Designing a minibinder against a Methylobacterium protein

The target is a Methylobacterium protein of unassigned function, possibly a single domain of it: MGRLGNVQPGRVYVDCAPCKRSGRYTVASLIDRYGADVPTVDLLRHLTASCRYQRRPGAAPARKYERLCLAAITLPPPAKQIPPVPPGVPYTIEVWRDAGGNVALHLATIYPLSMALAAFEAACREWPTHEVTLRDRARIVRKREVPPRVDGALPS

The starting binder has 82 residues in three helices: MSSEEERERRELARMLYRIMDRALDKALAGVPLSREKLLELEQYLDQVVEEIVRNIKDPERAERVAERLIRAVIREFLRSLQ

In silico complex, binder last:
């Protein structure tokens, strides 16, 4: 007996093989729309009532049955499952407590370098007083250094 | 992890997924992506959200960090397709 409020946070997909489109939602948005008490077994019926998966309510009606049979819903996995990671060796972004000392925060694991660099630049703006690194395993790909902290200041 | 901490973490994750969904809707308005590319982008963003939830305890800071990183990743992803 599953209620939407008991589903792990994440994405919900509705796929319909006869339809050329698919729907995506988040658990949060579905709770906002249908309430936390709606049974998860009823979500597919609600979401396929008009056969629209990438549109909002009120969009054009779907074609008749020939393309909508066997619609399926995919919910986020239970908390004990780890979601799939992208292929490749991911880059890591860390914020450090002091100049090259202990890591204060591991922010992200992202694998195309261009995405990692964009995230690195955003992290640098969020932590302007901390050293931030972008690494490929042990190799430092990018480092933003900061001057040593003056006596009495605390990081914020 | 206590059951109270687990509840707080679930609530934070739901908030960050809402932020992500709004950011994607804005960024992808009028920008068609193949289903394959959209799923790829969503995988990158899900990893960002999950790492932030794991590592940042303060909800207001987690929200600010998530929004900045999500927007940066989306922008670069769309740029790389052009």
């Amino acid at each position: 007996m599953g209620r939407l409020g008991n589903v792990q946070p994440g994405r919900v997909y509705v796929d319909c093989a006869p339809c050329k489109r698919s729907g995506r939602y988040t658990v949060a948005s579905l709770i906002d729309r249908y309430g936390a008490d709606v049974p998860t077994v009823d979500l597919l019926r609600h979401l396929t009532a008009s056969c629209r998966y990438q549109r909002r309510p009120g969009a054009a009606p779907a074609r008749k049955y020939e393309r909508l049979c066997l619609a399926a819903i995919t919910l986020p996995p239970p908390a004990k499952q780890i979601p799939p990671v992208p292929p490749g060796v991911p880059y890591t972004i860390e914020v450090w407590r002091d100049a090259g000392g202990n890591v204060a925060l591991h922010l992200a694991t992202i694998y195309p370098l261009s995405m990692a660099l964009a995230a690195f630049e955003a992290a640098c703006r969020e932590w302007p007083t901390h050293e931030v690194t972008l690494r490929d395993r042990a190799r430092i790909v990018r480092k933003r250094e900061v001057p040593p902290r003056v006596d009495g200041a605390l990081p914020s | 992890m206590s059951s109270e901490e687990e509840r707080e973490r679930r609530e934070l994750a739901r908030m960050l997924y809402r932020i992500m969904d709004r950011a994607l809707d804005k960024a992808l308005a009028g920008v068609p992506l193949s289903r394959e590319k959209l799923l790829e982008l969503e995988q990158y963003l899900d990893q960002v959200v999950e790492e932030i939830v794991r590592n940042i305890k303060d909800p207001e800071r987690a929200e600010r960090v998530a929004e900045r990183l999500i927007r940066a990743v989306i922008r670069e992803f769309l740029r790389s397709l052009q």

All structures and outcomes here are computed predictions, and none has been measured.

The site has two main parts. On one side, the target's strand residues R11, Y13, D15, R24 and T26, with loop residues P9 and G10, face the binder's first helix and the start of its second. On the other, the target's L105–I110 strand and the helix carrying M115, A118, A122 and E126 meet the rest of the second helix and the third. Each candidate is made from the running best and compared with it.

1. Suppose R10E+E42V were introduced into the binder. What would happen to its binding? Prediction: it would probably weaken greatly. In the starting design, binder R10 rests against target P9, while binder E42 forms salt bridges with target R11 and R24 and a hydrogen bond with Y13. Valine can make none of those polar bonds. The candidate has no reliable modelled pose, however, and the loss cannot be assigned to either change.

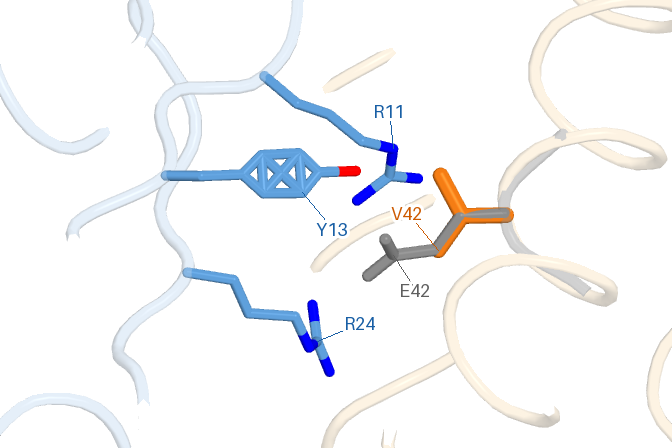
E42V near target R11, Y13 and R24, with the candidate laid onto the earlier pose; in close-ups the old side chain is gray, the new one orange and target residues blue. The close-ups each come from a single predicted structure, whose polar contacts are dashed; the text counts only contacts that most of the models share.

2. Were the binder to carry Y44R+E76Q, how would it fare against the target? Prediction: likely worse than the running best. Binder Y44 lies against target P112 and M115, and binder E76 against S114, M115 and A118. Both changes alter charge around the same methionine, but with no dependable pose we cannot tell which one matters.

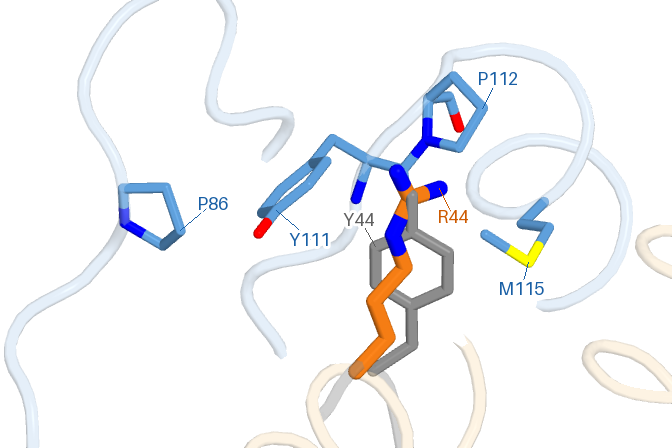
Y44R with target P86, Y111, P112 and M115.

3. Would E42T+D46S help or hurt the interaction with the target? Prediction: hurt. Binder E42 and D46 both pair with target R11, and E42 also reaches R24. Short, neutral replacements may leave those arginines without adequate partners, though the placement of this candidate is too uncertain to confirm it.

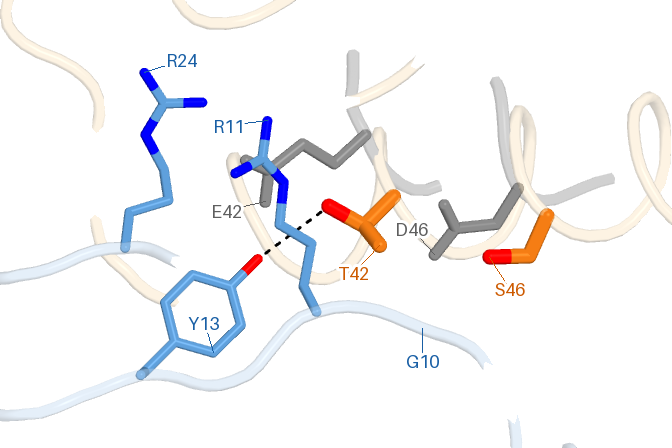
E42T+D46S with target G10, R11, Y13 and R24.

4. Would you expect M20R+Q47Y to loosen the binder's hold? Prediction: no, the hold is about the same. Binder M20 and Q47 only graze target R11 and T109, respectively. The new Y47 hydrogen-bonds to the backbone of target P83, P84 and V85, but R20 lands near the positive target K80. The binder also shifts, losing its first-helix contacts with target P9 and G5. Gains and losses may cancel, and neither change is kept.

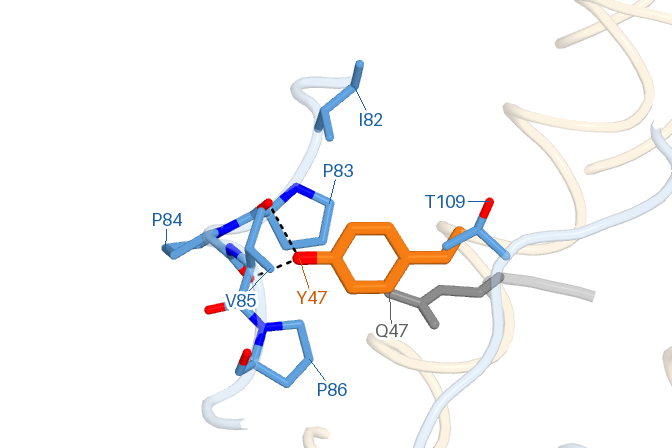
Q47Y with target T109 and the stretch from I82 to P86.

5. Suppose the binder received E51D. What would become of its binding? Prediction: it would likely improve. In the second helix, binder E51 lies along target H106, L107 and A108. Aspartate, shorter by a carbon, stays against A108 and gains a hydrogen bond to the backbone of T109. Binder V48 also settles against target I110, and binder V73 against M115. Because the charge is unchanged, reach is the likely explanation: the shorter acid seems to fit the strand better. E51D enters the running best.

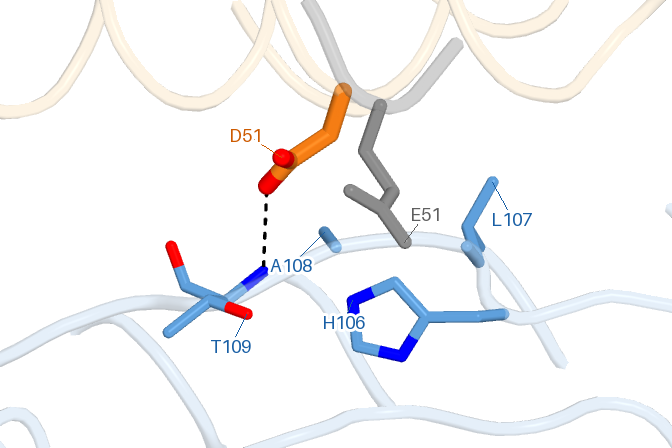
E51D beside target H106, L107, A108 and T109.

6. Were the binder to carry E42W+N55S, how would it compare with the running best? Prediction: likely far worse. Binder W42 leans on target R11 and P77 but lacks the glutamate's salt bridges to R11 and R24. Binder S55 touches target L105 and loses the asparagine's hydrogen bond to the H106 backbone. The pose moves as well. Polar bonds vanish on both sides of the site, so either change could be responsible.

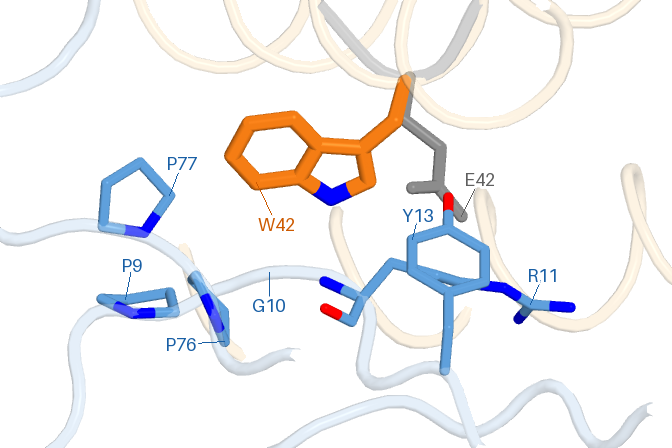
E42W with target R11, Y13, P76 and P77, the old binder laid onto the new pose.

7. Would S3E help or hurt the interaction? Prediction: neither, really. Near the binder's N-terminus, neither serine nor glutamate makes lasting contact with the target, so the added charge apparently has little to act on. The change is dropped.

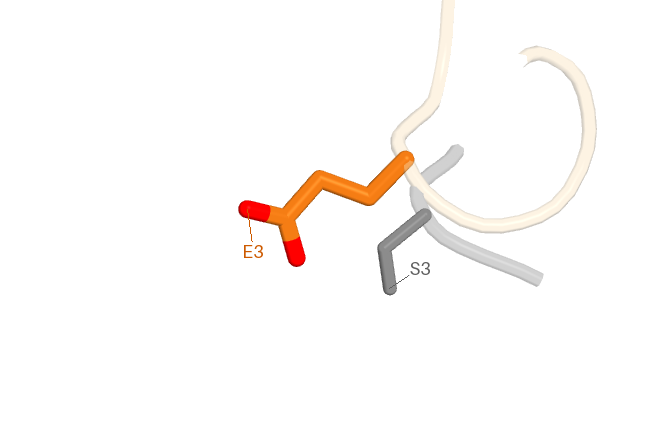
S3E, with no target residue close enough to be drawn.

8. Would you expect I56F to loosen the hold? Prediction: no, it is essentially unchanged. Binder I56, in the loop after the second helix, touches target L105. Phenylalanine extends that contact to L107 and W127. Elsewhere, binder E42 gains a hydrogen bond to target Y13 and binder D21 loses one to T26. The broader hydrophobic contact brings no predicted advantage, and I56 stays.

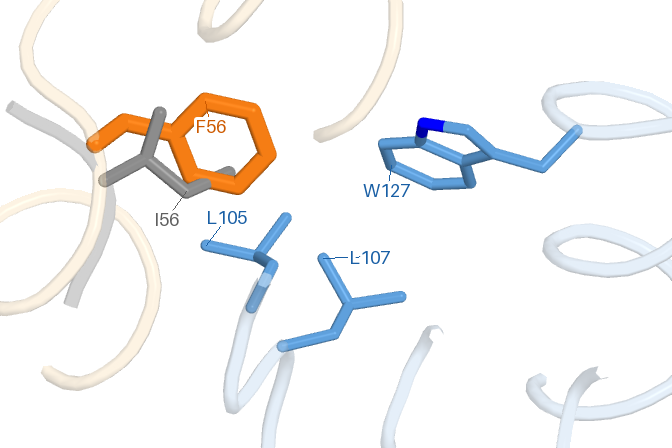
I56F with target L105, L107 and W127.

9. Suppose R64N+E76H were introduced. What would happen to binding? Prediction: it would probably weaken sharply. In the third helix, binder R64 forms a salt bridge with target E126, which neutral asparagine cannot reproduce. Histidine puts a ring where binder E76 meets target S114, M115 and A118. Either could be costly, and no trustworthy pose emerges to separate them.

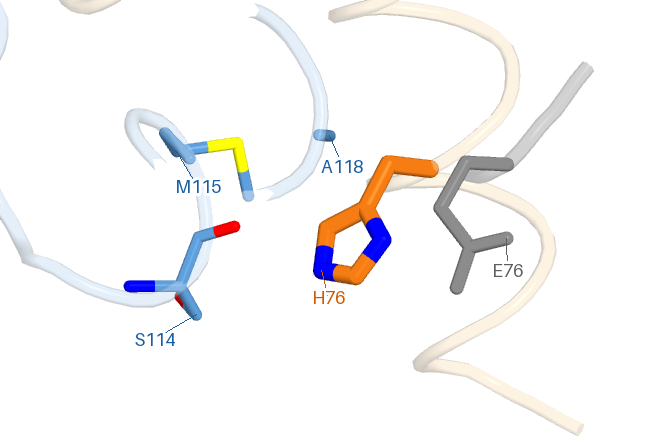
E76H with target S114, M115 and A118.

10. With E6Y+Y17N, how would the binder fare against the running best? Prediction: likely on par. Binder E6 only brushes target A79, while binder Y17 covers P9, G10 and T26. Neither replacement keeps a stable contact, and other first-helix contacts with the target's N-terminal stretch disappear. Binder R35 and L38 meanwhile reach target Y13. This edge of the interface seems able to rearrange at little cost. The candidate is set aside.

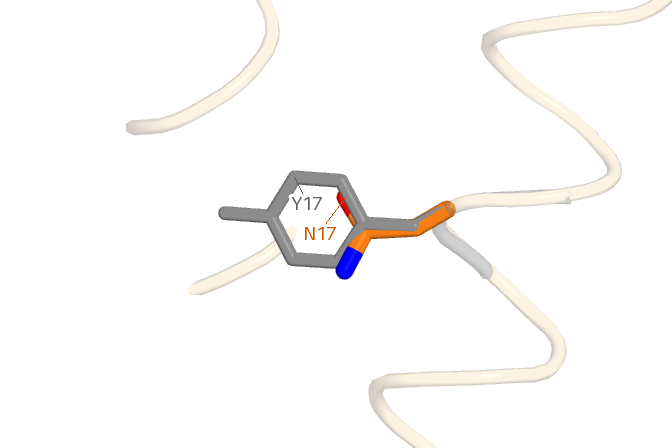
Y17N, the old binder laid onto the new pose, with no target residue near enough to be drawn.

11. Would L69E+F77Y help or hurt? Prediction: hurt, by a wide margin. Binder L69 sits against target L107 and A119, and binder F77 against M115. The changes bring a charge and a hydroxyl to these nonpolar surfaces. Burying a carboxylate is usually expensive, which makes L69E a plausible cause, but it is not tested alone and the pose is unresolved.

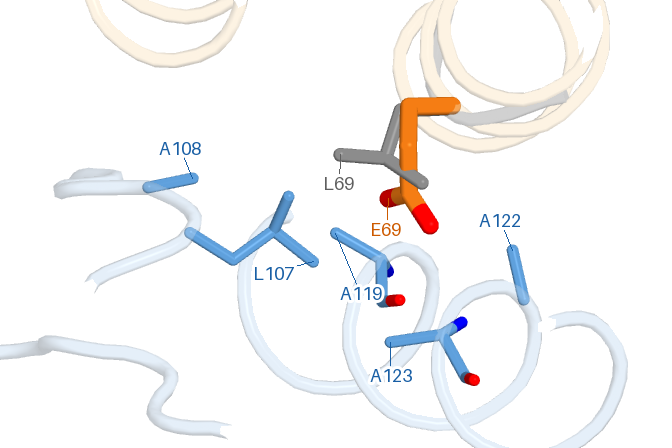
L69E with target L107, A119, A122 and A123, the candidate laid onto the earlier pose.

12. Would you expect L38E+V65T to loosen the hold? Prediction: no, it tightens it. Binder L38 has no consistent partner in the running best, whereas E38 forms a salt bridge with target R24. Binder V65 lies against target E126 and W127; threonine, similar in size, touches L107 and hydrogen-bonds to W127. Each change gives an existing polar group on the target a partner, so either or both may account for the gain. Both are carried forward.

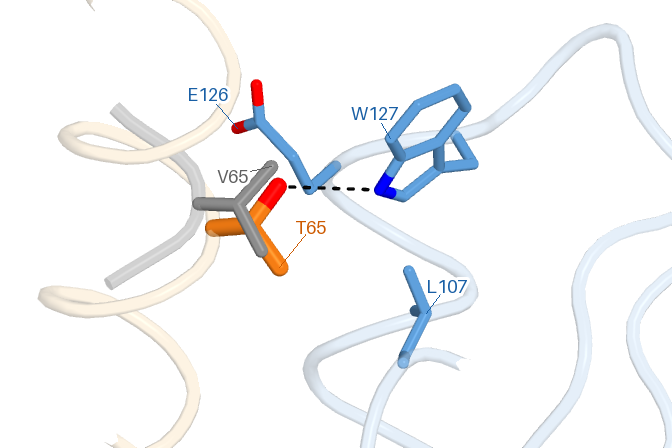
V65T with target L107, E126 and W127.

13. Suppose the binder took on M20Y+D46K. What would its binding do? Prediction: probably change very little. Binder position 20 remains marginal, grazing target G10 instead of R11. Binder K46 gives up the aspartate's salt bridge with target R11 and only skims Q8 and P9. Binder E38 now pairs with R11, which may explain why the charge reversal is tolerated. Neither change is adopted.

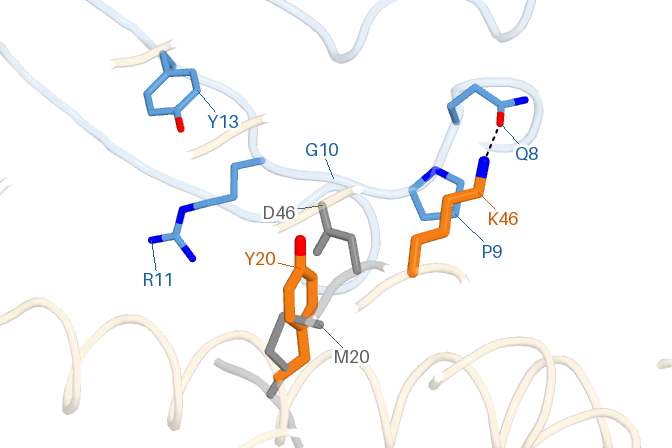
M20Y+D46K with target Q8, P9, G10, R11 and Y13.

14. Were the binder to carry R64Y+R68K, how would it stand against the running best? Prediction: likely much worse. Binder R64 and R68 each form a salt bridge with target E126. Tyrosine and lysine still touch E126, but neither bridges to it, although lysine keeps the positive charge. Together with candidate 9, this suggests that arginine pairing at E126 matters, without isolating either position.

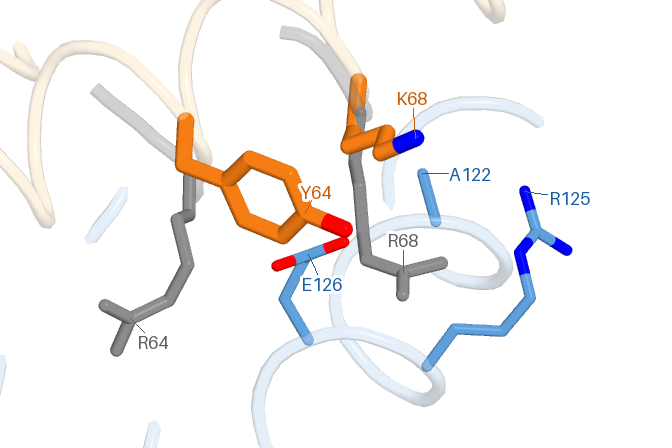
R64Y+R68K with target A122, R125 and E126.

15. Would D51N help or hurt the interaction? Prediction: hurt. In the running best, binder D51 hydrogen-bonds to both the backbone and the side chain of target T109. Asparagine is nearly the same size, yet it loses those bonds and lies against H106 and L107. Read alongside E51D, this implies that the position benefits from the carboxylate as well as the short reach.

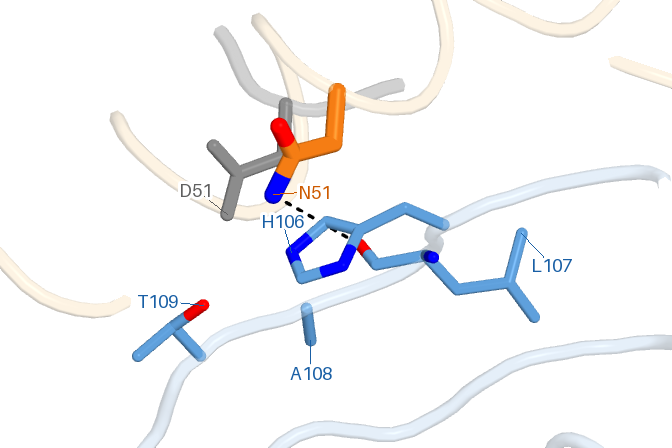
D51N beside target H106, L107, A108 and T109.

16. Would you expect R35Y+D46R to loosen the hold? Prediction: no, it stays about level. Binder position 35 trades a hydrogen bond to target S22 for contact with Y13 and T74. Binder position 46 trades its salt bridge with target R11 for a hydrogen bond to the P9 backbone. Binder D25 picks up R11, so another acid again appears to cover for D46. The running best stands.

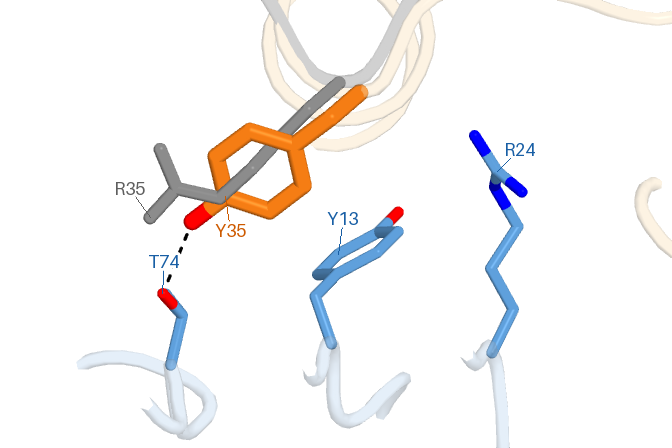
R35Y with target Y13, R24 and T74, the old binder laid onto the new pose.

17. Suppose E42R+Y44R were introduced. What would happen to binding? Prediction: it would likely improve. Binder R42 lies against target Y13, giving up the glutamate's salt bridges to R11 and R24. Binder R44 keeps the tyrosine's contact with target Y111 and M115, loses P112, and adds a hydrogen bond to the Y111 backbone. Binder E76 gains a hydrogen bond to target S114. Why are the lost bridges tolerated? Perhaps because binder D21, D25 and E38 serve those arginines, and E38 was absent from the earlier candidates at position 42. Y44R also appeared in candidate 2, with a different partner and background, so neither change earns the credit alone. Both are kept.

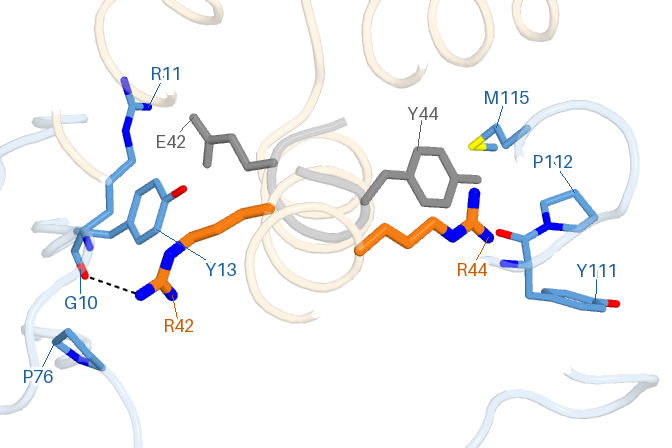
E42R+Y44R with target R11, Y13, Y111, P112 and M115.

The best design overall is candidate 17, carrying L38E+E42R+Y44R+E51D+V65T. It has a confidently modelled interface and is predicted to bind far better than the start: MSSEEERERRELARMLYRIMDRALDKALAGVPLSREKELELRQRLDQVVEDIVRNIKDPERAERTAERLIRAVIREFLRSLQ

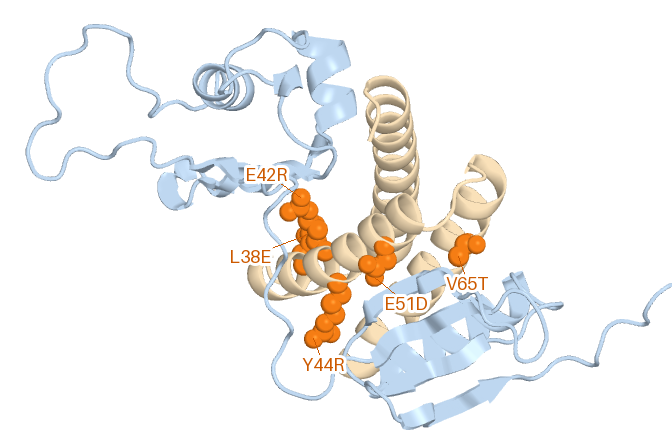
The final complex, with the target pale blue, the binder pale orange and the side chains that differ from the start as orange spheres.

What does this target want from a binder? The clearest preference in the predictions is aspartate at binder position 51, bonding to target T109; it outperforms both glutamate and asparagine in single changes. Paired changes favor arginines at binder 64 and 68 facing target E126, nonpolar residues at 69 and 77 against the target helix, and the retention of N55 by the H106 backbone and E76 by S114. They also favor a small hydrogen-bonding residue at binder 65 beside target W127, and acids facing target R11 and R24, supplied here by binder D21, D25 and E38. In that setting, arginines at binder 42 and 44 suit the surfaces around target Y13 and Y111.

The predictions argue against bringing charge into the nonpolar patch, giving up the E126 salt bridges, or removing acids near target R11 and R24 with none to take over. Changes at the binder's N-terminus, or extra aromatic bulk at positions 20, 47 and 56, bring no predicted gain in the candidates tried.